The target is a thioesterase family protein from Corynebacterium.

Target sequence: MVKSILEKTYAFRYTIPEGKTVPDLYPDEDEFASMPPIFATGFTVGLLELACIKHLDSEKLLNPGEMSLGFGVNIRHTAPCTEGVELEVRAKCIMQARNRFKWEVSATLGELVIATGVHERICVNRDVFTNEVDRSMSLYGGKTLRDGL

Starting minibinder: NQYLFINLFFYEKDGYDIMAFIYKNKDGDYLAVRYLQPIDDPGGDYKKEVTPITEEEYEELLQ

Structure prediction before any mutation:
């Protein structure tokens, strides 16, 4: 029996640490390295994704051996913030169809909206997915995920 | 013939949640490696199917 989290909200607080600024995204690329050290859009997207992952975990929705994969992101990053501020991060599930989920997500600093949008995830078996990824990436010379165990 | 990974799809069909890795060789032949999980058996084992597909079938997945 699949538990419904439709219309439920997960929220947590996140203090922006060192190393999440625009220069930190691709420090070898001059276009990023020269930018002001504000909380990067890319890390903001990752933070919103984390809220959705935490929501699934808190509701114990993953079957044994499962993980979720992000596959949809539509985010507006509408205000800057910097290291040391504490954000409230929220994910509200707005669609659940078997192993597929969609959330409305937000990050706020008090009344200031930092980012909002929609994120989508799908639950799969971790070992099955990673084994086939290893095969698919090795043909391109990619690093193996599963070796060493 | 060496097949290269060219696309990944997730879809539901015929009572299965499907994860499909699509490969293509230099001659233009497509191969689908599909992992099928019954929608009524969440957490159950995947069936693995490895079949050729046509260009038309591949283009249908792109939609």
């Amino acid at each position: 029996m699949v538990k419904s989290i439709l219309e439920k909200t997960y929220a947590f607080r996140y203090t922006i640490p060192e190393g999440k600024t625009v220069p930190d995204l691709y420090p070898d690329e001059d276009e990023f390295a020269s930018m002001p050290p504000i909380f990067a859009t890319g890390f903001t997207v990752g933070l919103l994704e984390l809220a959705c992952i935490k929501h699934l975990d808190s509701e114990k929705l993953l079957n044994p051996g499962e993980m979720s994969l992000g596959f949809g992101v539509n985010i507006r990053h509408t205000a800057p913030c910097t290291e040391g501020v504490e954000l409230e991060v929220r994910a509200k599930c707005i669609m659940q169809a078997r192993n597929r989920f969609k959330w409305e997500v937000s990050a706020t600093l008090g009344e200031l909206v930092i980012a909002t949008g929609v994120h989508e995830r799908i639950c799969v078996n971790r070992d099955v997915f990673t084994n086939e990824v290893d095969r698919s990436m090795s043909l391109y010379g990619g690093k193996t995920l599963r070796d060493g165990l | 013939n060496q097949y290269l990974f060219i696309n990944l799809f997730f879809y539901e069909k015929d009572g299965y949640d499907i994860m499909a890795f699509i490969y293509k060789n230099k001659d233009g032949d497509y191969l689908a490696v599909r992992y099928l999980q019954p929608i009524d058996d969440p957490g159950g084992d995947y069936k693995k199917e490895v079949t050729p597909i046509t260009e038309e079938e591949y283009e249908e997945l792109l939609q």

Every structure here is modelled, and every effect on binding is a computational judgment of that modelled interface, not a measurement.

## Candidate 1

Problem: The starting minibinder is the first template. What follows from changing its loop residue Asp40 to Glu?

Solution: The candidate is predicted to bind better and becomes the template. Neither acid makes steady contact with the target. Elsewhere, binder Phe21 gains packing against target Ser136, so the effect may be indirect.

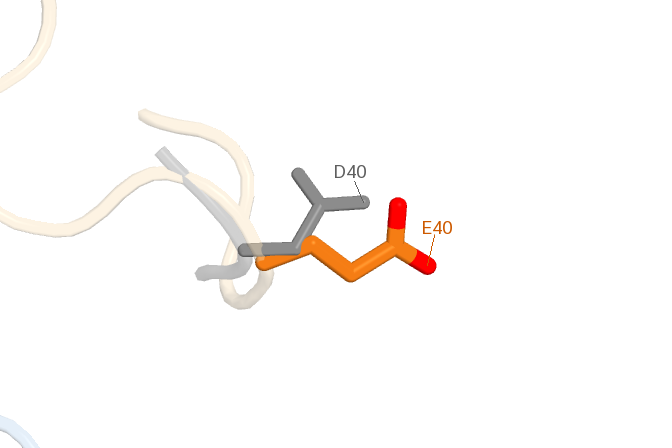
Asp40 to Glu, with no target residue near enough to draw; close-ups show old side chains in gray, new ones in orange and target residues in blue. These views use one predicted model apiece and draw its polar contacts as dashes; the discussion ignores those that don't recur across predictions.

## Candidate 2

Problem: How does Ile39 to Phe, in the same binder loop, affect the design?

Solution: This mutation is predicted to be advantageous and joins the template. Both side chains pack against target Arg98, but an aromatic face may suit arginine's flat, charged end better than a branched aliphatic group does. The gain comes even though binder Phe10 loses its backbone hydrogen bond to target Arg100.

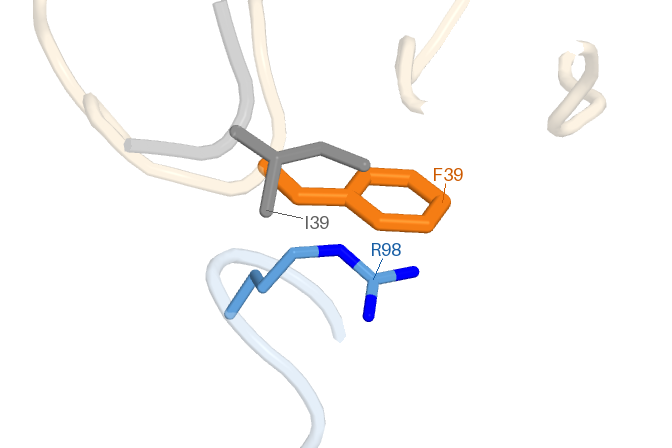
Ile39 to Phe, with target Arg98.

## Candidate 3

Problem: What is the effect of Val33 to Leu in the binder's third strand?

Solution: The candidate is predicted to bind worse, so Val33 stays. Leucine touches target Glu132 just as valine does, and binder Tyr23 gains a hydrogen bond to target Arg135, so the contacts do not explain the decline. Valine's branched shape may simply suit a strand better.

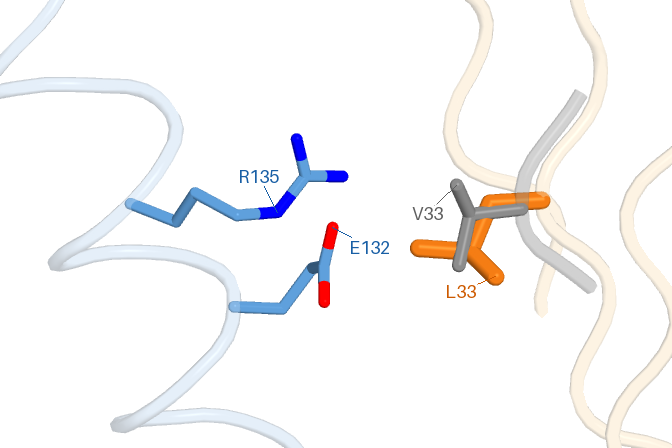
Val33 to Leu, with target Glu132 and Arg135.

## Candidate 4

Problem: Farther along that binder strand, what does Tyr35 to Gln do?

Solution: It is predicted to be severely damaging and is dropped. Tyrosine lies against Val128 and Glu132 of a target helix and hydrogen bonds to Glu132. With glutamine, no reliable bound arrangement emerges. Glutamine can also form hydrogen bonds, which suggests that the ring's packing and reach matter here.

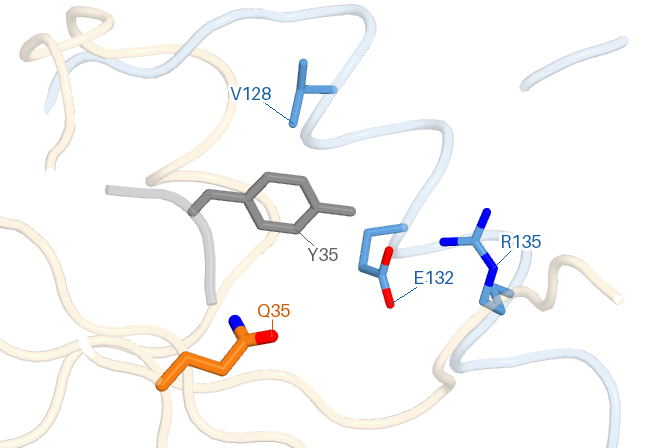
Tyr35 to Gln, laid onto the template's pose, with target Val128, Glu132 and Arg135.

## Candidate 5

Problem: How does the design respond to Leu4 to Met in its first strand?

Solution: Predicted binding is about the same, and the template keeps Leu4. Methionine, similarly sized and nonpolar, takes over leucine's packing on target Leu139 and Tyr140. Elsewhere, binder Phe10 picks up target Phe71 and a backbone hydrogen bond to Arg100, while binder Val33 leaves target Glu132.

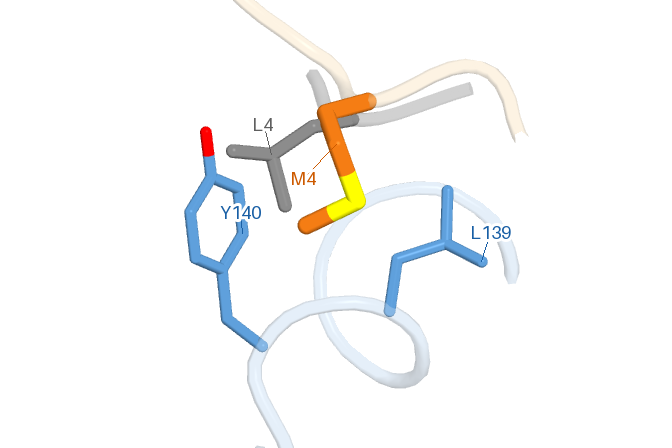
Leu4 to Met, with target Leu139 and Tyr140.

## Candidate 6

Problem: What happens when the binder takes Phe5 to Trp together with Phe39 to Asp?

Solution: The pair is predicted to bind far worse and is discarded. In the template, Phe5 rests on target Ser136 and Met137, its backbone hydrogen bonded to Tyr140, while Phe39 covers target Arg98. The candidate has no dependable pose. Tryptophan may crowd the helix, or aspartate's charge may be a poor trade for a ring, but the two effects cannot be separated.

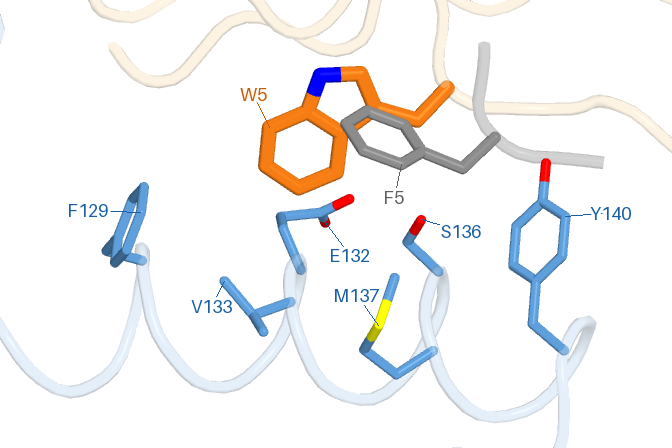
Phe5 to Trp, with target Phe129, Glu132, Val133, Ser136, Met137 and Tyr140.

## Candidate 7

Problem: What comes of Phe21 to Ser in the binder's second strand?

Solution: Binding is predicted to be much worse, and Phe21 remains. Its ring sits against target Phe129, Glu132, Val133 and Ser136, along one face of the helix. With serine, the complex cannot be modelled with confidence. A small polar side chain probably leaves this partly hydrophobic surface uncovered.

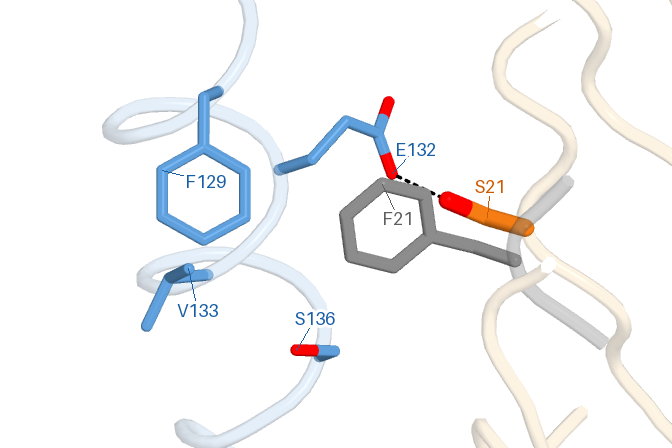
Phe21 to Ser, with target Phe129, Glu132, Val133 and Ser136.

## Candidate 8

Problem: How does the binder fare with both Phe21 to Tyr and Tyr35 to Ile?

Solution: Together they are predicted to be highly damaging, and neither is kept. Both original rings press on the target helix around Glu132, and no trustworthy pose remains. Isoleucine lacks Tyr35's ring and hydroxyl, while tyrosine at 21 could bury a polar group near target Phe129 and Val133. Candidate 4 makes the loss of Tyr35 a plausible cause, but Tyr21 is untested alone.

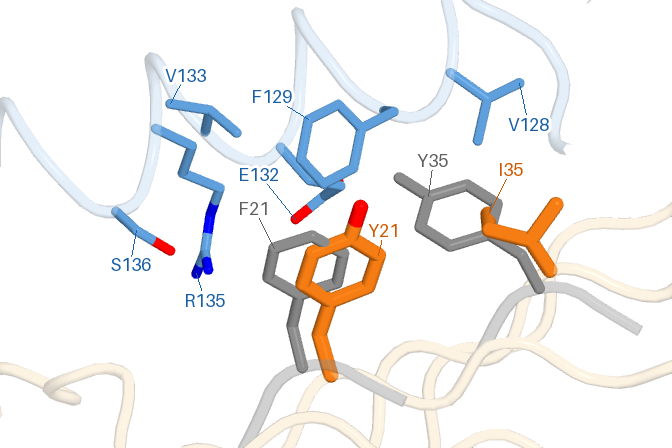
Phe21 to Tyr and Tyr35 to Ile, with target Val128, Phe129, Glu132, Val133, Arg135 and Ser136.

## Candidate 9

Problem: What results from pairing Phe5 to Leu with Phe39 to Ile in the binder?

Solution: This candidate is predicted to bind far worse, leaving the template unchanged. Leu5 retains target Ser136 and the backbone hydrogen bond to Tyr140 but no longer reaches Met137. Ile39 still meets target Arg98, and binder Val33 loses target Glu132. Reversing candidate 2's mutation probably accounts for some of the cost, and reduced packing at position 5 may add to it.

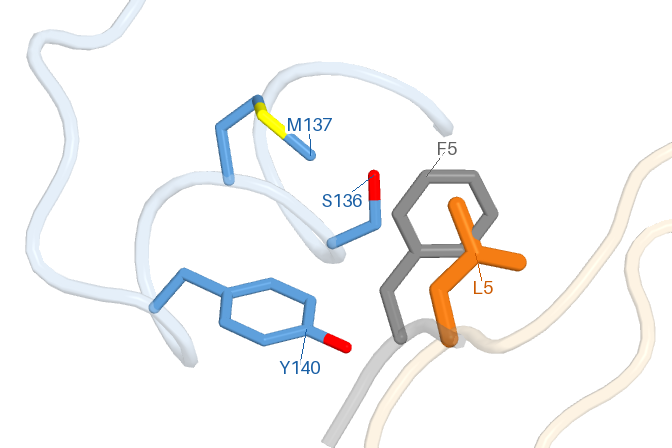
Phe5 to Leu, with target Ser136, Met137 and Tyr140.

## Candidate 10

Problem: What do the binder mutations Gln2 to Tyr and Asp17 to Ala do in combination?

Solution: A large loss of binding is predicted, so both are set aside. Near the binder's start, Tyr2 touches target Leu139 as glutamine does. On the second strand, Asp17 packs on target Arg98 and forms salt bridges with Arg98 and Arg100, whereas alanine only grazes target Asn99. Binder Val33 also loses target Glu132. The missing charge is a likely explanation, though neither mutation is isolated.

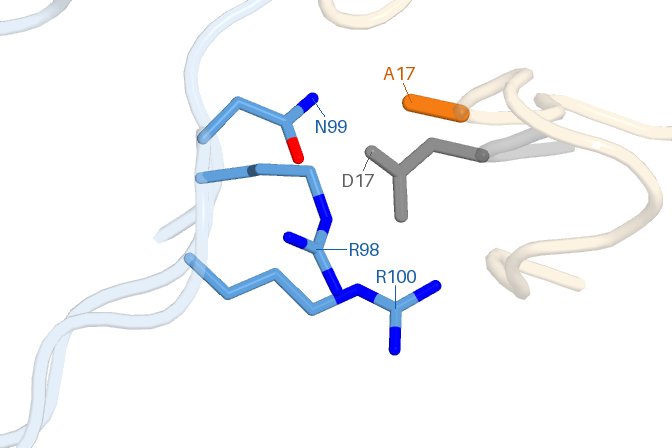
Asp17 to Ala, with target Arg98, Asn99 and Arg100.

## Candidate 11

Problem: What difference, if any, does binder Leu4 to His make?

Solution: The mutation is predicted to be tolerated, with no real gain, and is not adopted. Histidine keeps leucine's contact with target Leu139 but gives up Tyr140. Since methionine is also neutral, this position seems undemanding about shape and polarity.

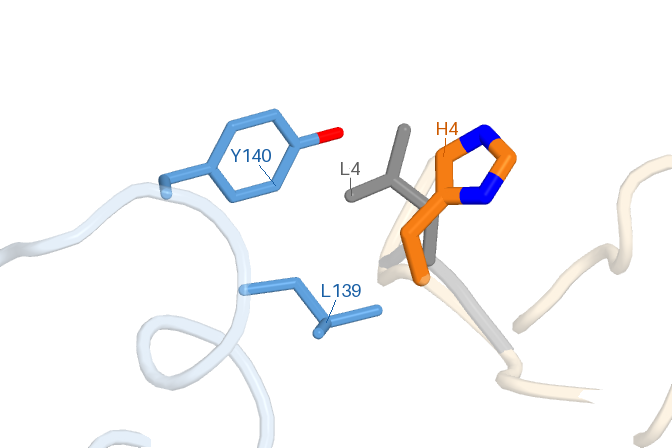
Leu4 to His, with target Leu139 and Tyr140.

## Candidate 12

Problem: How do Tyr11 to Glu and Phe21 to Arg together affect the binder?

Solution: They are predicted to be very damaging and are not carried forward. No credible pose is found. Tyr11, on the first strand, hydrogen bonds to target Arg100 through its backbone, which glutamate could in principle also do. Arg21 would bring a charge to target Phe129 and Val133, a probable mismatch even with Glu132 nearby. Either mutation could be responsible.

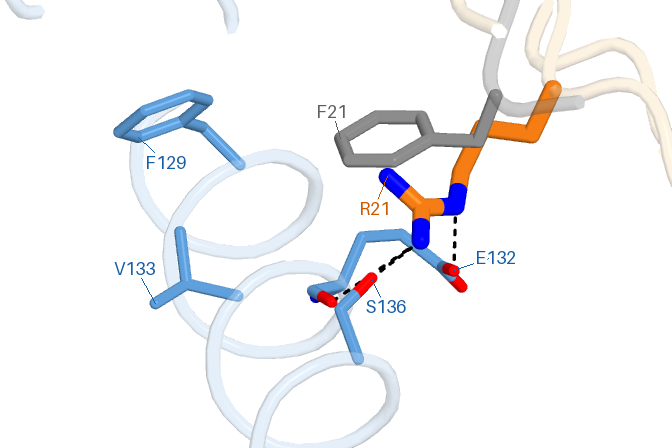
Phe21 to Arg, with target Phe129, Glu132, Val133 and Ser136.

## Candidate 13

Problem: What is the outcome of Gly43 to Tyr in a binder loop?

Solution: The candidate is predicted to bind worse, and the template retains glycine. Gly43 only brushes target Asn63 and Glu66. Tyrosine packs against both, reaches target Val2 and hydrogen bonds to the backbone of target Leu61. These additions do not explain the result; the long side chain may fit only at some cost to the loop's shape.

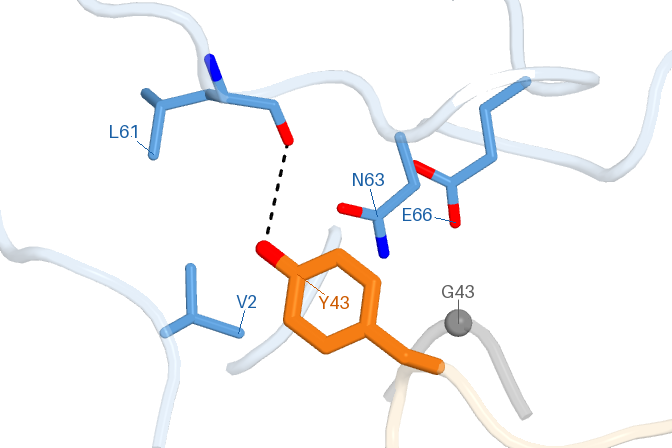
Gly43 to Tyr, with target Val2, Leu61, Asn63 and Glu66.

## Candidate 14

Problem: How does binder Phe39 to Tyr compare with the template?

Solution: It is predicted to be neutral, so Phe39 stays. Either ring lies against target Arg98, and the hydroxyl adds no new contact. This supports the inference that the aromatic face is what counts here.

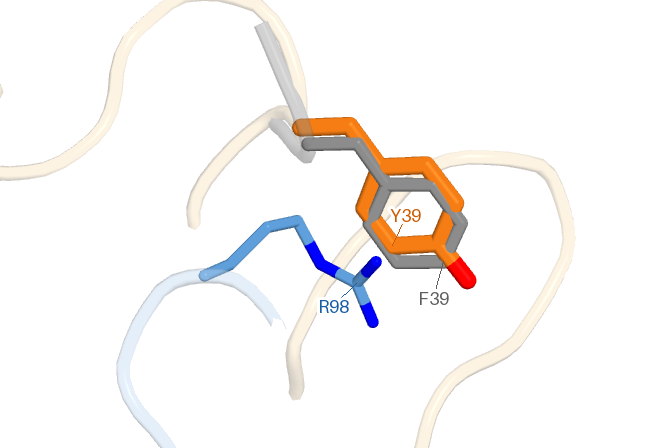
Phe39 to Tyr, with target Arg98.

## Candidate 15

Problem: What happens with Phe21 to Trp and Gly43 to His together in the binder?

Solution: The pair is predicted to bind better, and both mutations enter the template. Trp21 covers the same target residues as phenylalanine, Phe129, Glu132, Val133 and Ser136, with a broader ring. Where glycine hardly touches, His43 packs on target Asn63 and Glu66 and hydrogen bonds to Glu66. Binder Phe10 gains target Phe71, while binder Val33 loses target Glu132. Fuller helix coverage or a compact polar ring beside Glu66 could each help, but neither mutation can be credited alone.

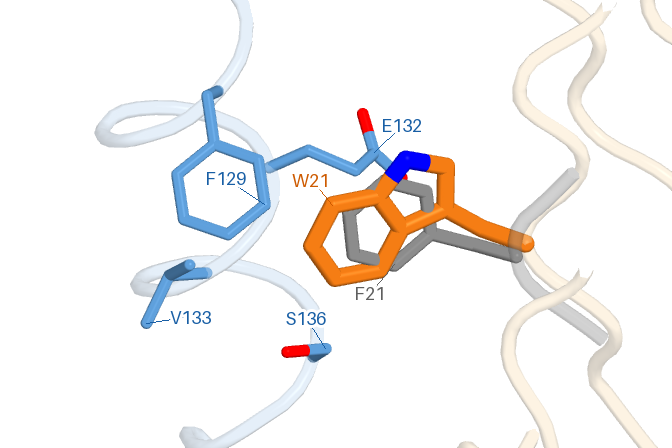
Phe21 to Trp, with target Phe129, Glu132, Val133 and Ser136.

## Candidate 16

Problem: What does Tyr30 to Leu do in the binder's third strand?

Solution: The change is predicted to be damaging, and Tyr30 is retained. Neither residue touches the target consistently, yet binder Phe10 loses its packing on target Phe71. Tyrosine may support the binder's own fold, though the contacts do not establish this.

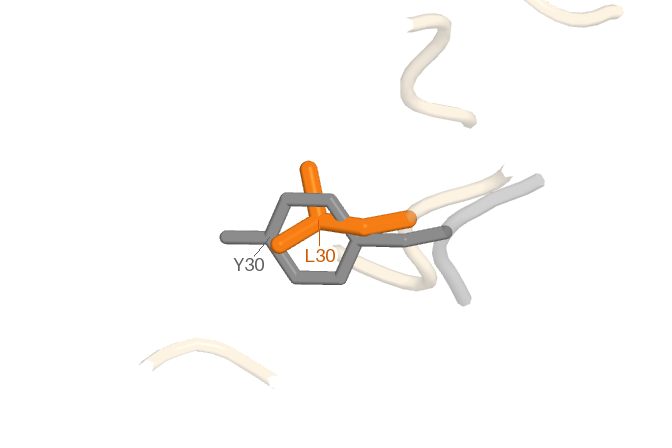
Tyr30 to Leu, with no target residue close enough to draw.

## What the predictions favor

The best design is candidate 15, which carries Phe21 to Trp, Ile39 to Phe, Asp40 to Glu and Gly43 to His. It is predicted to bind far better than the start, with a confidently modelled interface.

Final sequence: NQYLFINLFFYEKDGYDIMAWIYKNKDGDYLAVRYLQPFEDPHGDYKKEVTPITEEEYEELLQ

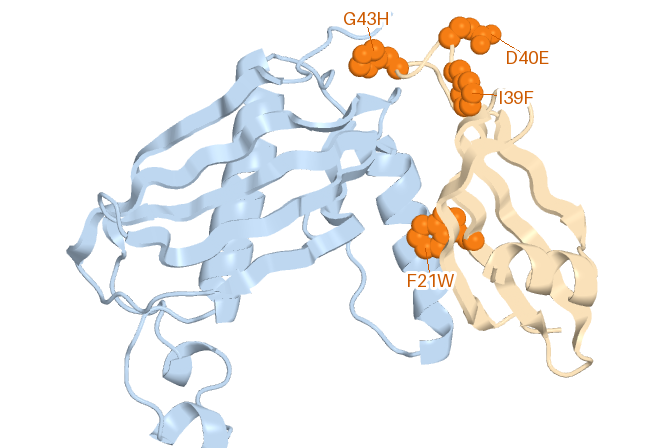
The final complex, with the target in pale blue, the binder in pale orange and side chains that differ from the start as orange spheres.

The predictions favor aromatic side chains along the target helix from Val128 to Tyr140: binder Phe5 against Met137, Trp or Phe at binder position 21 against Phe129 and Val133, and binder Tyr35 hydrogen bonding to Glu132. Target Arg98 is best served by Phe or Tyr at binder position 39, with the acidic binder Asp17 nearby. His43 suits target Glu66, at least in a binder that also has Trp21. Binder position 4 accepts Leu, Met or His, and Glu is preferred to Asp at 40.

The predictions argue against serine at binder position 21, glutamine at 35, leucine at 30 or 33, and tyrosine at 43, despite its extra contacts. Paired mutations also suggest, less firmly, avoiding a charge at 21, replacement of Phe5 and removal of the acid at 17.